Side-chain swaps in an antibody against a biotin carboxyl carrier protein

The target is the biotin carboxyl carrier protein subunit of acetyl-CoA carboxylase from Bradyrhizobium, and the binder is an antibody Fv.

Target sequence: MLMVETRIVAELSGRIISLSVGVGDKVGEGQEVAVVEAMKMEIPLASPVSGVVVGVFCQPDEMVSEGAPILSIKFASEEGSHDA

Starting binder: VH: EVQLQESGPSLVKPSQTLSLTCSVTGDSKSSDVLSWIRKFPGNKLEYMGYILPEDMTFYHPSLKSRISITRDTSKNQHYLQLSSVTTEDTATYYCANLDGIYWGEGTLVTVSA VL: DIVLTQSPATLSVTPGDSVSLSCRASQSIKDYLHWYQQKSHESPRLLIKYASFLMSGIPSRFSGSGSGTDFTLSINSVETEDFGMYFCQQGRVDPWTFGGGTKLEIK

Structure prediction before any mutation:
């Protein structure tokens, strides 16, 4: 068993509208964890894995650049091919 | 707005167990995820291990036979135990959030006869 | 374990100089390279996550670059409060490891 990290990043530059999880929260695969406003659209971000939130790098109303990490999730993987 | 503070004895004799407490204030959920790091004389840093929700732990392989990381969520405290210490375990010990944003002040533990 | 090699071991500069600190990993860690500053008698301070993401509250004169095995921390126009130790840390493969550090000191 291998513990790995993945990130939820801003896919476009935008404004953080909301964060629905914090450090220590367990999340499920597909669970919405944040909403970013970009190009006048609200873009929900979901966890790609079931795991534990271990880092949060932004706050509501903060402007973020494309690619900026929003939060990180640690999970158990049976192989190292699962990259963040 | 999270504060971490290490506490415990500053002097431990060889072969004894080093026991430290990390007290967490400011955010009760942050107390479910914590790591321990130590800094040796000569500025070498080492991750010792970490704890996640439901007491899932990871320990550095070189320490696995003698380390224990536990917590008491009702007190917002985490505990480090390192058994069978030698003088090579002399270091400053830190607790920190796993993402590295919040660190305790650190506590120097000297292992000496 | 992944070994991180930092160079130079010591860097002596005058305030106002611009500098670059190197961290080299023994195998690819993608961008899972983080930079810390530690001044005397203080706890480590996270400067940069994921090679290039500057943490909130860190002056914009700090920047990071690199991917794979070669990483650089740059300080544009060093200020007196910047002197101290700098450590890189990889977070891709357990056990997480630190580099040996670079001491930034006044010339």
């Amino acid at each position: 068993m291998l513990m790995v990290e993945t990130r939820i990043v801003a896919e476009l530059s935008g404004r953080i509208i909301s964060l629905s999880v914090g450090v220590g929260d367990k999340v499920g695969e597909g669970q919405e964890v944040a909403v970013v406003e970009a190009m006048k659209m609200e873009i929900p971000l979901a966890s790609p894995v079931s795991g534990v939130v271990v880092g949060v790098f932004c706050q509501p109303d903060e402007m973020v650049s494309e690619g900026a990490p929003i939060l990180s999730i640690k999970f158990a993987s049976e192989e190292g091919s699962h990259d963040a | 707005e999270v504060q971490l503070q290490e506490s415990g004895p500053s002097l431990v004799k060889p072969s004894q167990t080093l026991s430290l407490t990390c007290s967490v204030t400011g955010d009760s959920k942050s107390s479910d995820v914590l790591s321990w790091i130590r800094k040796f004389p000569g500025n070498k840093l080492e991750y010792m291990g970490y704890i996640l929700p439901e007491d899932m732990t990871f320990y550095h392989p070189s320490l696995k036979s003698r380390i224990s990381i536990t917590r008491d969520t009702s007190k917002n405290q985490h505990y480090l135990q390192l058994s069978s210490v030698t003088t090579e375990d002399t270091a400053t010990y830190y607790c920190a959030n796993l993402d590295g944003i919040y660190w305790g002040e650190g506590t120097l533990v000297t292992v000496s006869a | 374990d992944i070994v991180l090699t930092q160079s130079p071991a010591t860097l002596s500069v005058t305030p106002g100089d611009s500098v670059s600190l190197s961290c080299r990993a023994s195998q690819s860690i993608k961008d899972y390279l983080h930079w810390y500053q530690q001044k005397s008698h203080e706890s480590p301070r996270l400067l940069i996550k994921y090679a290039s993401f500057l943490m909130s509250g860190i002056p914009s004169r700090f920047s990071g670059s690199g991917s794979g095995t070669d990483f650089t921390l740059s300080i544009n126009s060093v200020e007196t409060e910047d002197f101290g130790m700098y450590f890189c840390q990889q977070g891709r493969v357990d056990p997480w490891t630190f580099g040996g550090g670079t001491k930034l000191e006044i010339k």

The site lies mostly on strands, where the target's charged Glu5, Arg7, Asp25, Lys26 and Lys74 sit among the nonpolar Met3, Val52 and Val54. Loops add Phe57, Ala68 and Pro69, and the C-terminal tail is close by.

Every complex here is a computed model, and every outcome is a prediction rather than a measurement. Binder residues are marked VH or VL and numbered sequentially along each chain, not by an antibody scheme. Each design is made from, and compared with, the best so far, called the parent.

Problem. What happens with VH P53I/VL Y32N, in CDR-H2 and CDR-L1?

Solution. Predicted affinity is far lower, and the parent stays. In the parent, VH Pro53 rests against target Val52, while VL Tyr32 hydrogen-bonds to the backbone of target Glu5 and lies against Glu5 and Ala84. The new design cannot be placed reliably on the target. Losing proline's rigidity or tyrosine's reach could each be responsible.

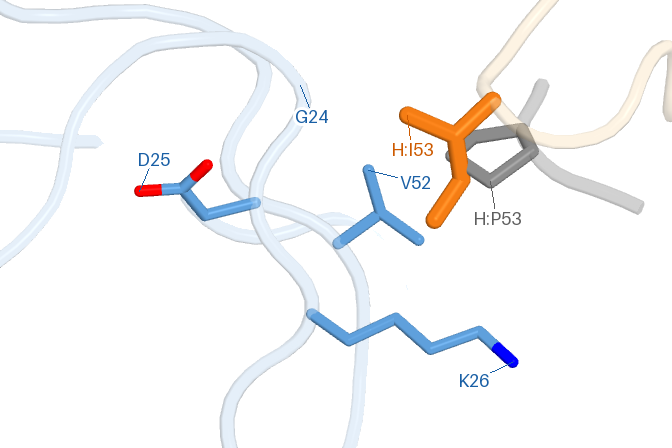
VH P53I near target Asp25, Lys26 and Val52, with the old side chain gray, the new one orange and target residues blue. Throughout, dashed lines are the polar contacts of just the one model drawn; the description keeps to bonds found in a majority of the models.

Problem. How does VH K29H/VL Y50I, in CDR-H1 and CDR-L2, compare?

Solution. It is a large predicted loss. VH His29 makes only a hydrogen bond to target Asp25, where lysine made a salt bridge. VL Ile50 keeps the tyrosine's contacts with target Arg7, Phe57 and Pro69 but, having no hydroxyl, loses the hydrogen bond to Glu5. Nearby packing shifts too. Both swaps give up some polar interaction, so either may carry the cost.

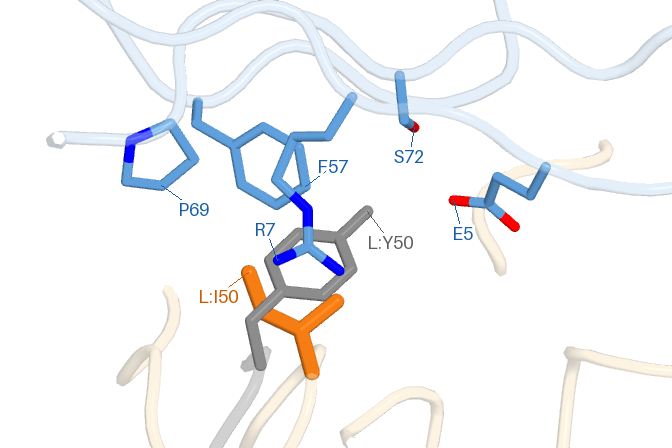
VL Y50I with target Glu5, Arg7, Phe57 and Pro69.

Problem. What follows from VL Y32E/F53Q, which replaces aromatics in CDR-L1 and CDR-L2 with polar residues?

Solution. The design is far inferior by the score. VL Glu32 only grazes target Glu5 and Arg7, without the tyrosine's backbone hydrogen bond. VL Gln53 still meets target Pro69 but loses Ala68, which phenylalanine also covered. Flexible polar chains seem poor substitutes for these broad rings.

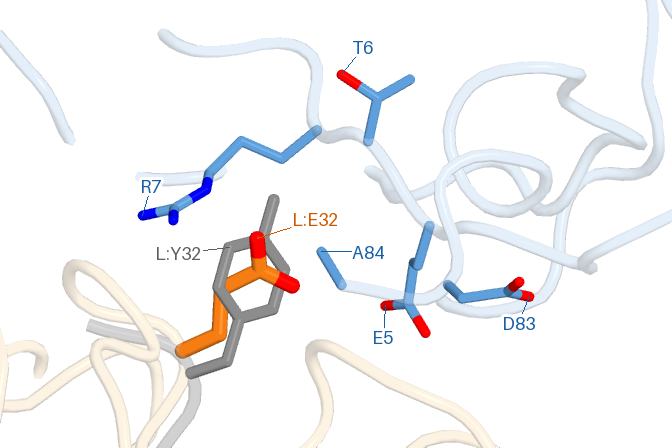
VL Y32E with target Glu5, Arg7, Asp83 and Ala84.

Problem. How does VH L98M/VL R92N, one swap in each CDR3, fare?

Solution. Predicted affinity is higher, and this design becomes the parent. VH Met98 lies against target Val54 and Lys74 as leucine did, and neighboring VH Asp99 gains a backbone-to-backbone hydrogen bond with Val54. VL Asn92 gives up arginine's salt bridge to target Asp83 and has no steady contact. The unbranched methionine may let CDR-H3 settle against the strand, though neither swap is tested alone.

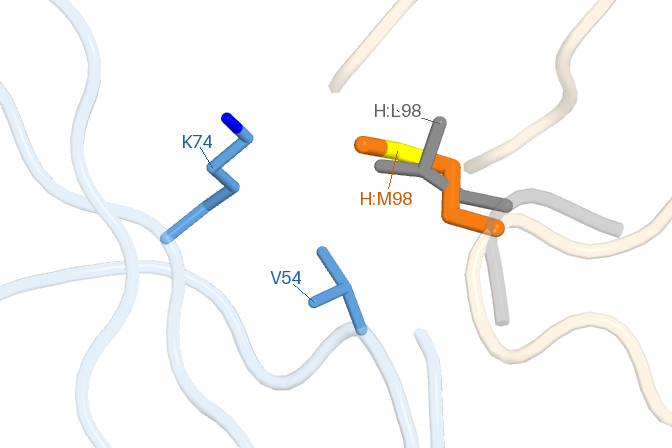
VH L98M with target Val54 and Lys74.

Problem. What does VH L34G, which removes a side chain in CDR-H1, do?

Solution. The swap is computed to be favorable and is carried forward. Neither leucine nor glycine at VH 34 has a steady target contact, and elsewhere VH Met56 loses its contact with target Met1. The contacts do not explain the gain, which may come indirectly from how the loops sit.

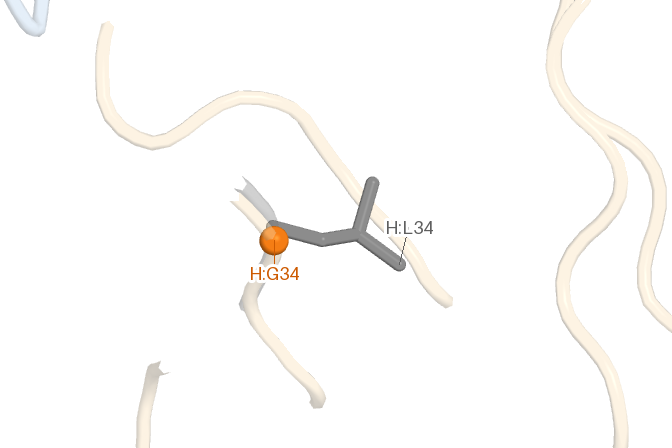
VH L34G, with no target residue close enough to be drawn.

Problem. What is the effect of VL Y32Q/Y50L, in CDR-L1 and CDR-L2?

Solution. The result is a large predicted loss. In the parent, both tyrosines hydrogen-bond to target Glu5, VL Tyr32 to its backbone, and VL Tyr50 also covers target Arg7, Phe57 and Pro69. With glutamine and leucine, no trustworthy binding arrangement emerges. Removing both rings and both hydroxyls probably leaves this edge of the site unanchored.

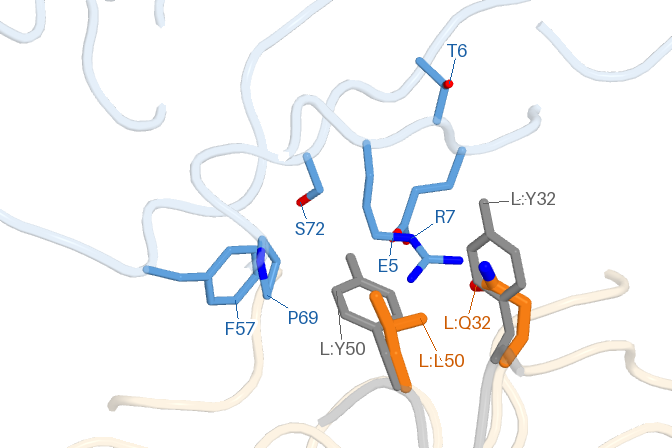
VL Y50L and Y32Q, laid onto the earlier design's pose, with target Glu5, Arg7, Phe57 and Pro69.

Problem. Where does VH E54W/VL Y50D, one swap in each CDR2, stand?

Solution. Its predicted affinity is much lower. The parent's VH Glu54 forms a salt bridge with target Lys26, which tryptophan cannot make. Aspartate at VL 50 would put a negative charge near target Glu5 and remove the ring beside Phe57 and Pro69. These reasons are inferred from the parent, since the new complex is too uncertain to read.

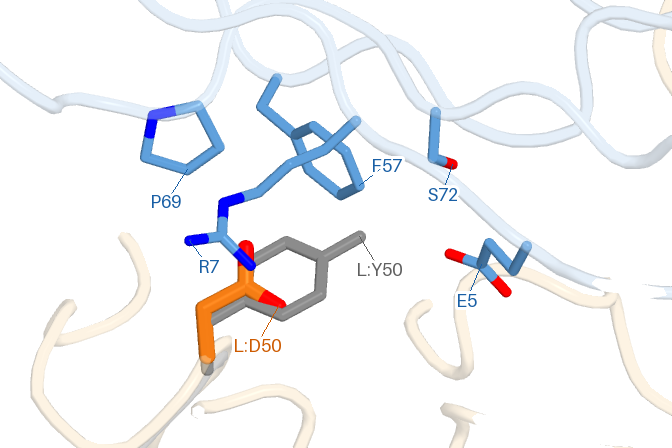
VL Y50D with target Glu5, Arg7, Phe57 and Pro69.

Problem. What comes of VH E54D/VL Y32V, which shortens side chains in CDR-H2 and CDR-L1?

Solution. The pair is computed to be unfavorable. VH Asp54 preserves the salt bridge to target Lys26. VL Val32, however, loses the tyrosine's hydrogen bond and packing at target Glu5 and only brushes Arg7, while VH Ile101 leaves target Phe57. The valine is the likelier cause, although it is not isolated.

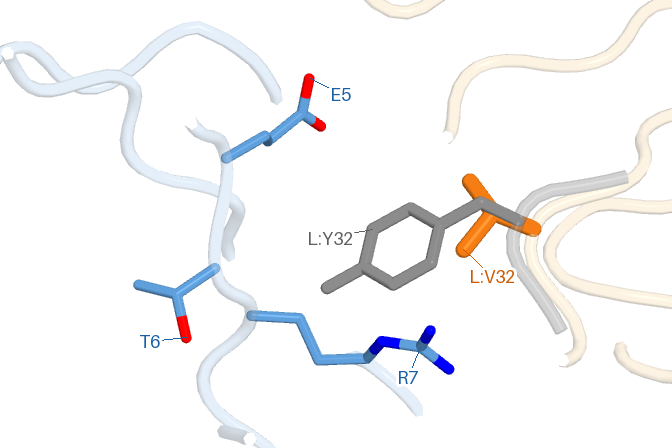
VL Y32V with target Glu5, Thr6 and Arg7.

Problem. How does VL K30Y/V93S, in CDR-L1 and CDR-L3, change things?

Solution. The design is superior by the score and becomes the parent. VL Lys30 had only a marginal contact with target Asp83, and Tyr30 has an equally light one with His82. VL 93 has no steady contact as valine or serine. Their neighbors change more: VL Tyr32 now lies against target His82, and VL Asn92 hydrogen-bonds to it. The pair may help by accommodating the target's tail.

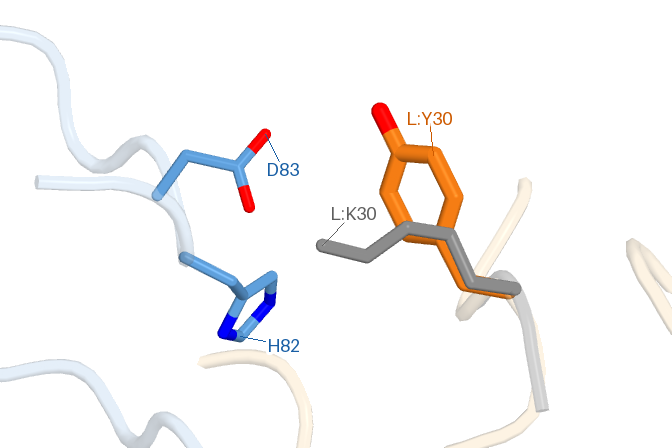
VL K30Y with target His82 and Asp83.

Problem. What does VH Y50D, an acid in place of an aromatic in CDR-H2, bring?

Solution. It brings a predicted loss. VH Tyr50 lies against target Lys74, whereas the short aspartate hardly reaches it and forms no salt bridge. Lysine has a long hydrocarbon stem, and covering it with a ring appears to be worth more here than an opposite charge at a distance.

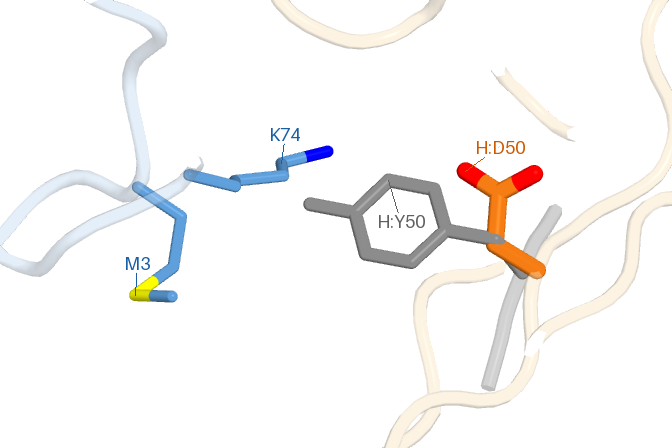
VH Y50D with target Met3 and Lys74.

Problem. How does VL G91P/W96F, both in CDR-L3, turn out?

Solution. Predicted affinity is far lower. VL Gly91 skims target His82, and proline instead skims Glu5. VL Phe96 keeps little of tryptophan's contact with target Lys74, and VH Tyr50 loses its hold on that lysine too. New contacts with target Val56, Gly67 and Pro69 do not compensate. Proline may distort the loop, or the smaller ring may leave Lys74 uncovered.

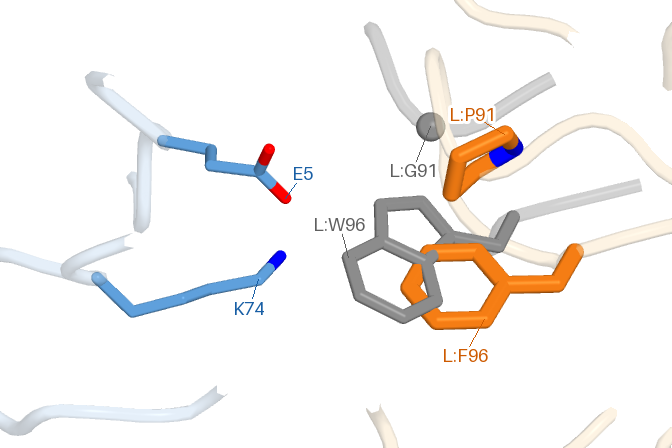
VL W96F and G91P with target Glu5 and Lys74.

Problem. What is the outcome of VH M98V/VL N92R, in the two CDR3 loops?

Solution. It is computed to be strongly unfavorable. VH Val98 keeps target Val54 but, unlike leucine or methionine, does not reach Lys74. VL Arg92 lies against target His82 without asparagine's hydrogen bond. VH Asp99 also loses target Phe57, and VL Tyr32 loses Arg7 and His82. A new hydrogen bond from VH Tyr50 to Lys74 seems too little to offset these losses.

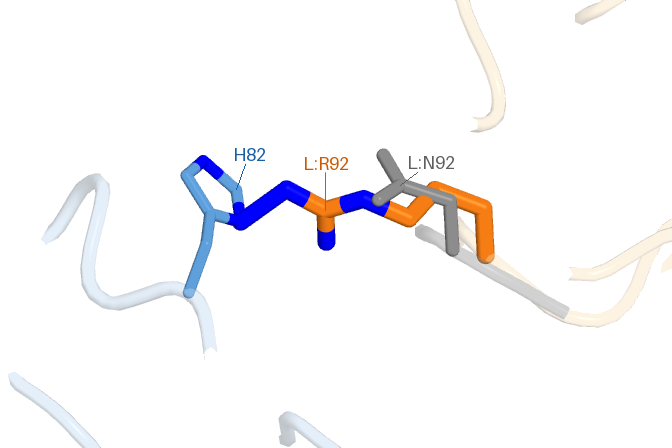
VL N92R with target His82.

Problem. What happens when an acid leaves CDR-H3 and one enters CDR-L3, in VH D99N/VL G91D?

Solution. The design is far inferior by the score. VH Asn99 still meets target Gly55 and Phe57, but the backbone hydrogen bond with Val54 is gone. VL Asp91 sits close to the like charge of target Glu5. Target Lys74 loses both VH Met98 and a salt bridge from VL Asp94, and His82 loses its bond to VL Asn92. Repulsion may shift the interface, though either swap could contribute.

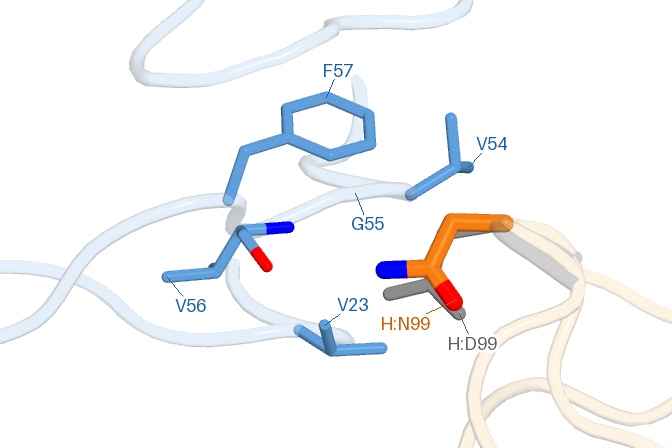
VH D99N with target Val54, Gly55 and Phe57.

Problem. How does VH Y50R/VL W96Y, in CDR-H2 and CDR-L3, perform?

Solution. It gives a large predicted loss. Both original rings lie against target Lys74. VL Tyr96 now hydrogen-bonds to that lysine, but VH Arg50 brings a second positive charge beside it. The salt bridge from VL Asp94 to Lys74 disappears, as does the bond from VL Asn92 to target His82. Charge repulsion is a plausible cause.

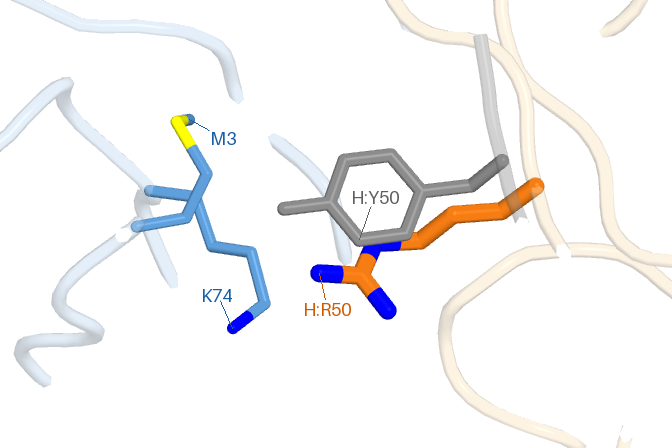
VH Y50R with target Met3 and Lys74.

Problem. What results from VH D99K, a charge reversal in CDR-H3?

Solution. Predicted affinity is much lower. VH Lys99 forms a salt bridge with target Glu5 and touches Val54, Gly55 and Phe57, but lacks the parent's backbone hydrogen bond with Val54. VL Tyr32 loses its bond to the Glu5 backbone, and both it and VL Asn92 lose target His82. The new salt bridge apparently costs more in displaced neighbors than it supplies.

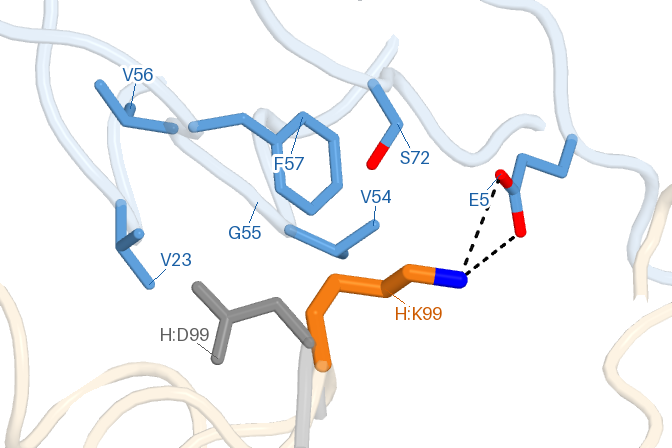
VH D99K with target Glu5, Val54, Gly55 and Phe57.

Problem. What does VL W96Y, in CDR-L3, do by itself?

Solution. Predicted affinity is about unchanged, and the parent is kept. VL Tyr96 trades tryptophan's packing against target Lys74 for a hydrogen bond, and VH Tyr50 gains one to the same lysine. The exchange looks even, which points to VH Y50R as the main source of the loss when these swaps are paired.

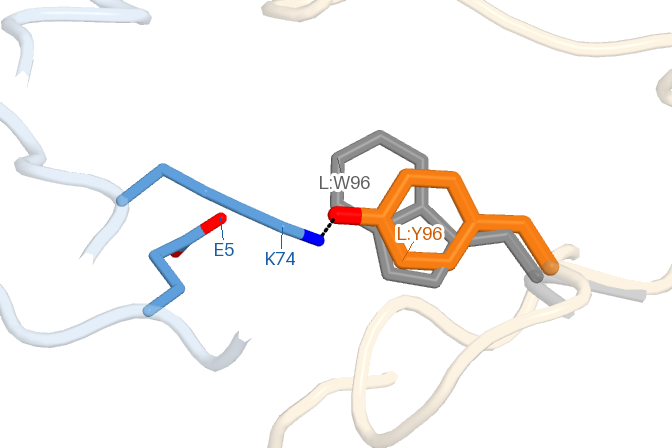
VL W96Y with target Glu5 and Lys74.

Problem. What is the consequence of VL G91F, which adds a ring to CDR-L3?

Solution. The swap is computed to be highly unfavorable. VL Gly91 only skirts target His82, yet with phenylalanine the model finds no dependable placement for the antibody. Designs with proline or aspartate here also lose heavily, so the position probably has little room or needs glycine's backbone freedom.

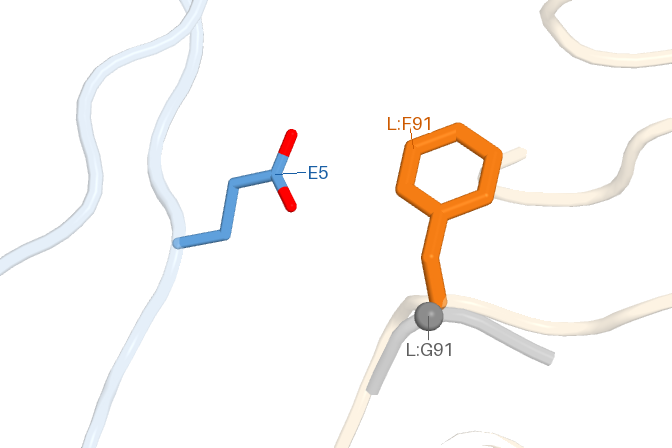
VL G91F with target Glu5.

Problem. How does VH L52V, which trims a side chain in CDR-H2, compare?

Solution. It is inferior by the score, and the parent stays. VH Leu52 lightly touches target Met3, Val52, Val54 and Lys74, while valine reaches only Met3. Leucine likely fills a gap among these residues, where faint contacts add up.

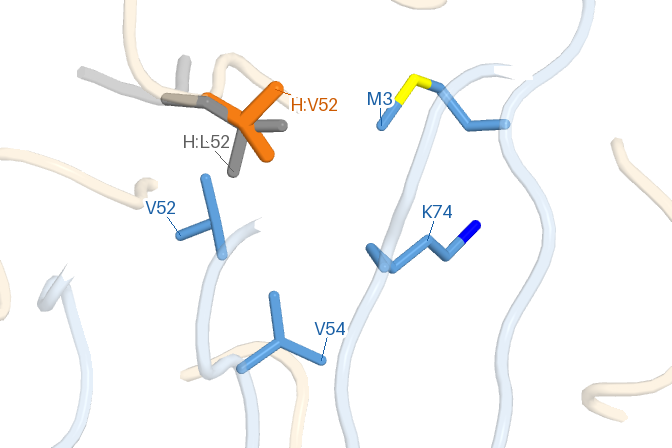
VH L52V with target Met3, Val52, Val54 and Lys74.

The best design overall carries VH L34G/L98M and VL K30Y/R92N/V93S. Its predicted affinity is far higher than the starting binder's, and its interface is modeled with confidence.

Final binder: VH: EVQLQESGPSLVKPSQTLSLTCSVTGDSKSSDVGSWIRKFPGNKLEYMGYILPEDMTFYHPSLKSRISITRDTSKNQHYLQLSSVTTEDTATYYCANMDGIYWGEGTLVTVSA VL: DIVLTQSPATLSVTPGDSVSLSCRASQSIYDYLHWYQQKSHESPRLLIKYASFLMSGIPSRFSGSGSGTDFTLSINSVETEDFGMYFCQQGNSDPWTFGGGTKLEIK

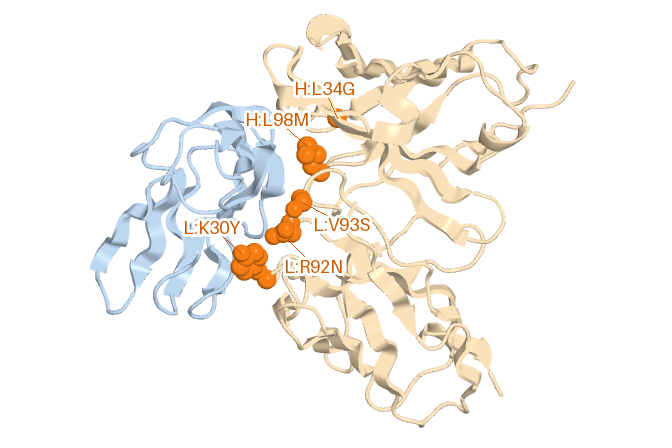
The whole final complex, with the target pale blue, the binder pale orange and side chains that differ from the start as orange spheres.

The predictions favor tyrosines at VL 32 and VL 50, which hydrogen-bond to target Glu5 and cover Arg7. Every design replacing either one loses, though always alongside a second swap. VL Tyr50 and VL Phe53 also supply rings for the nonpolar patch formed by target Phe57, Ala68 and Pro69.

Around target Val54 and Lys74, the models prefer an aromatic at VH 50, tryptophan or tyrosine at VL 96, and nonpolar chains with enough reach, such as VH Leu52 and VH Met98. VH Asp99 lies along the strand with its backbone bonded to Val54. The best design also pairs VH Lys29, VH Glu54, VL Asp31 and VL Asp94 with target Asp25, Lys26, Arg7 and Lys74, respectively, and VL Asn92 hydrogen-bonds to target His82. Glycine is favored over leucine at VH 34, for reasons the contacts do not show.

The predictions argue against a side chain at VL 91, a positive charge beside target Lys74, an added acid close to target Glu5, and trading a well-seated ring or backbone hydrogen bond for a possible salt bridge.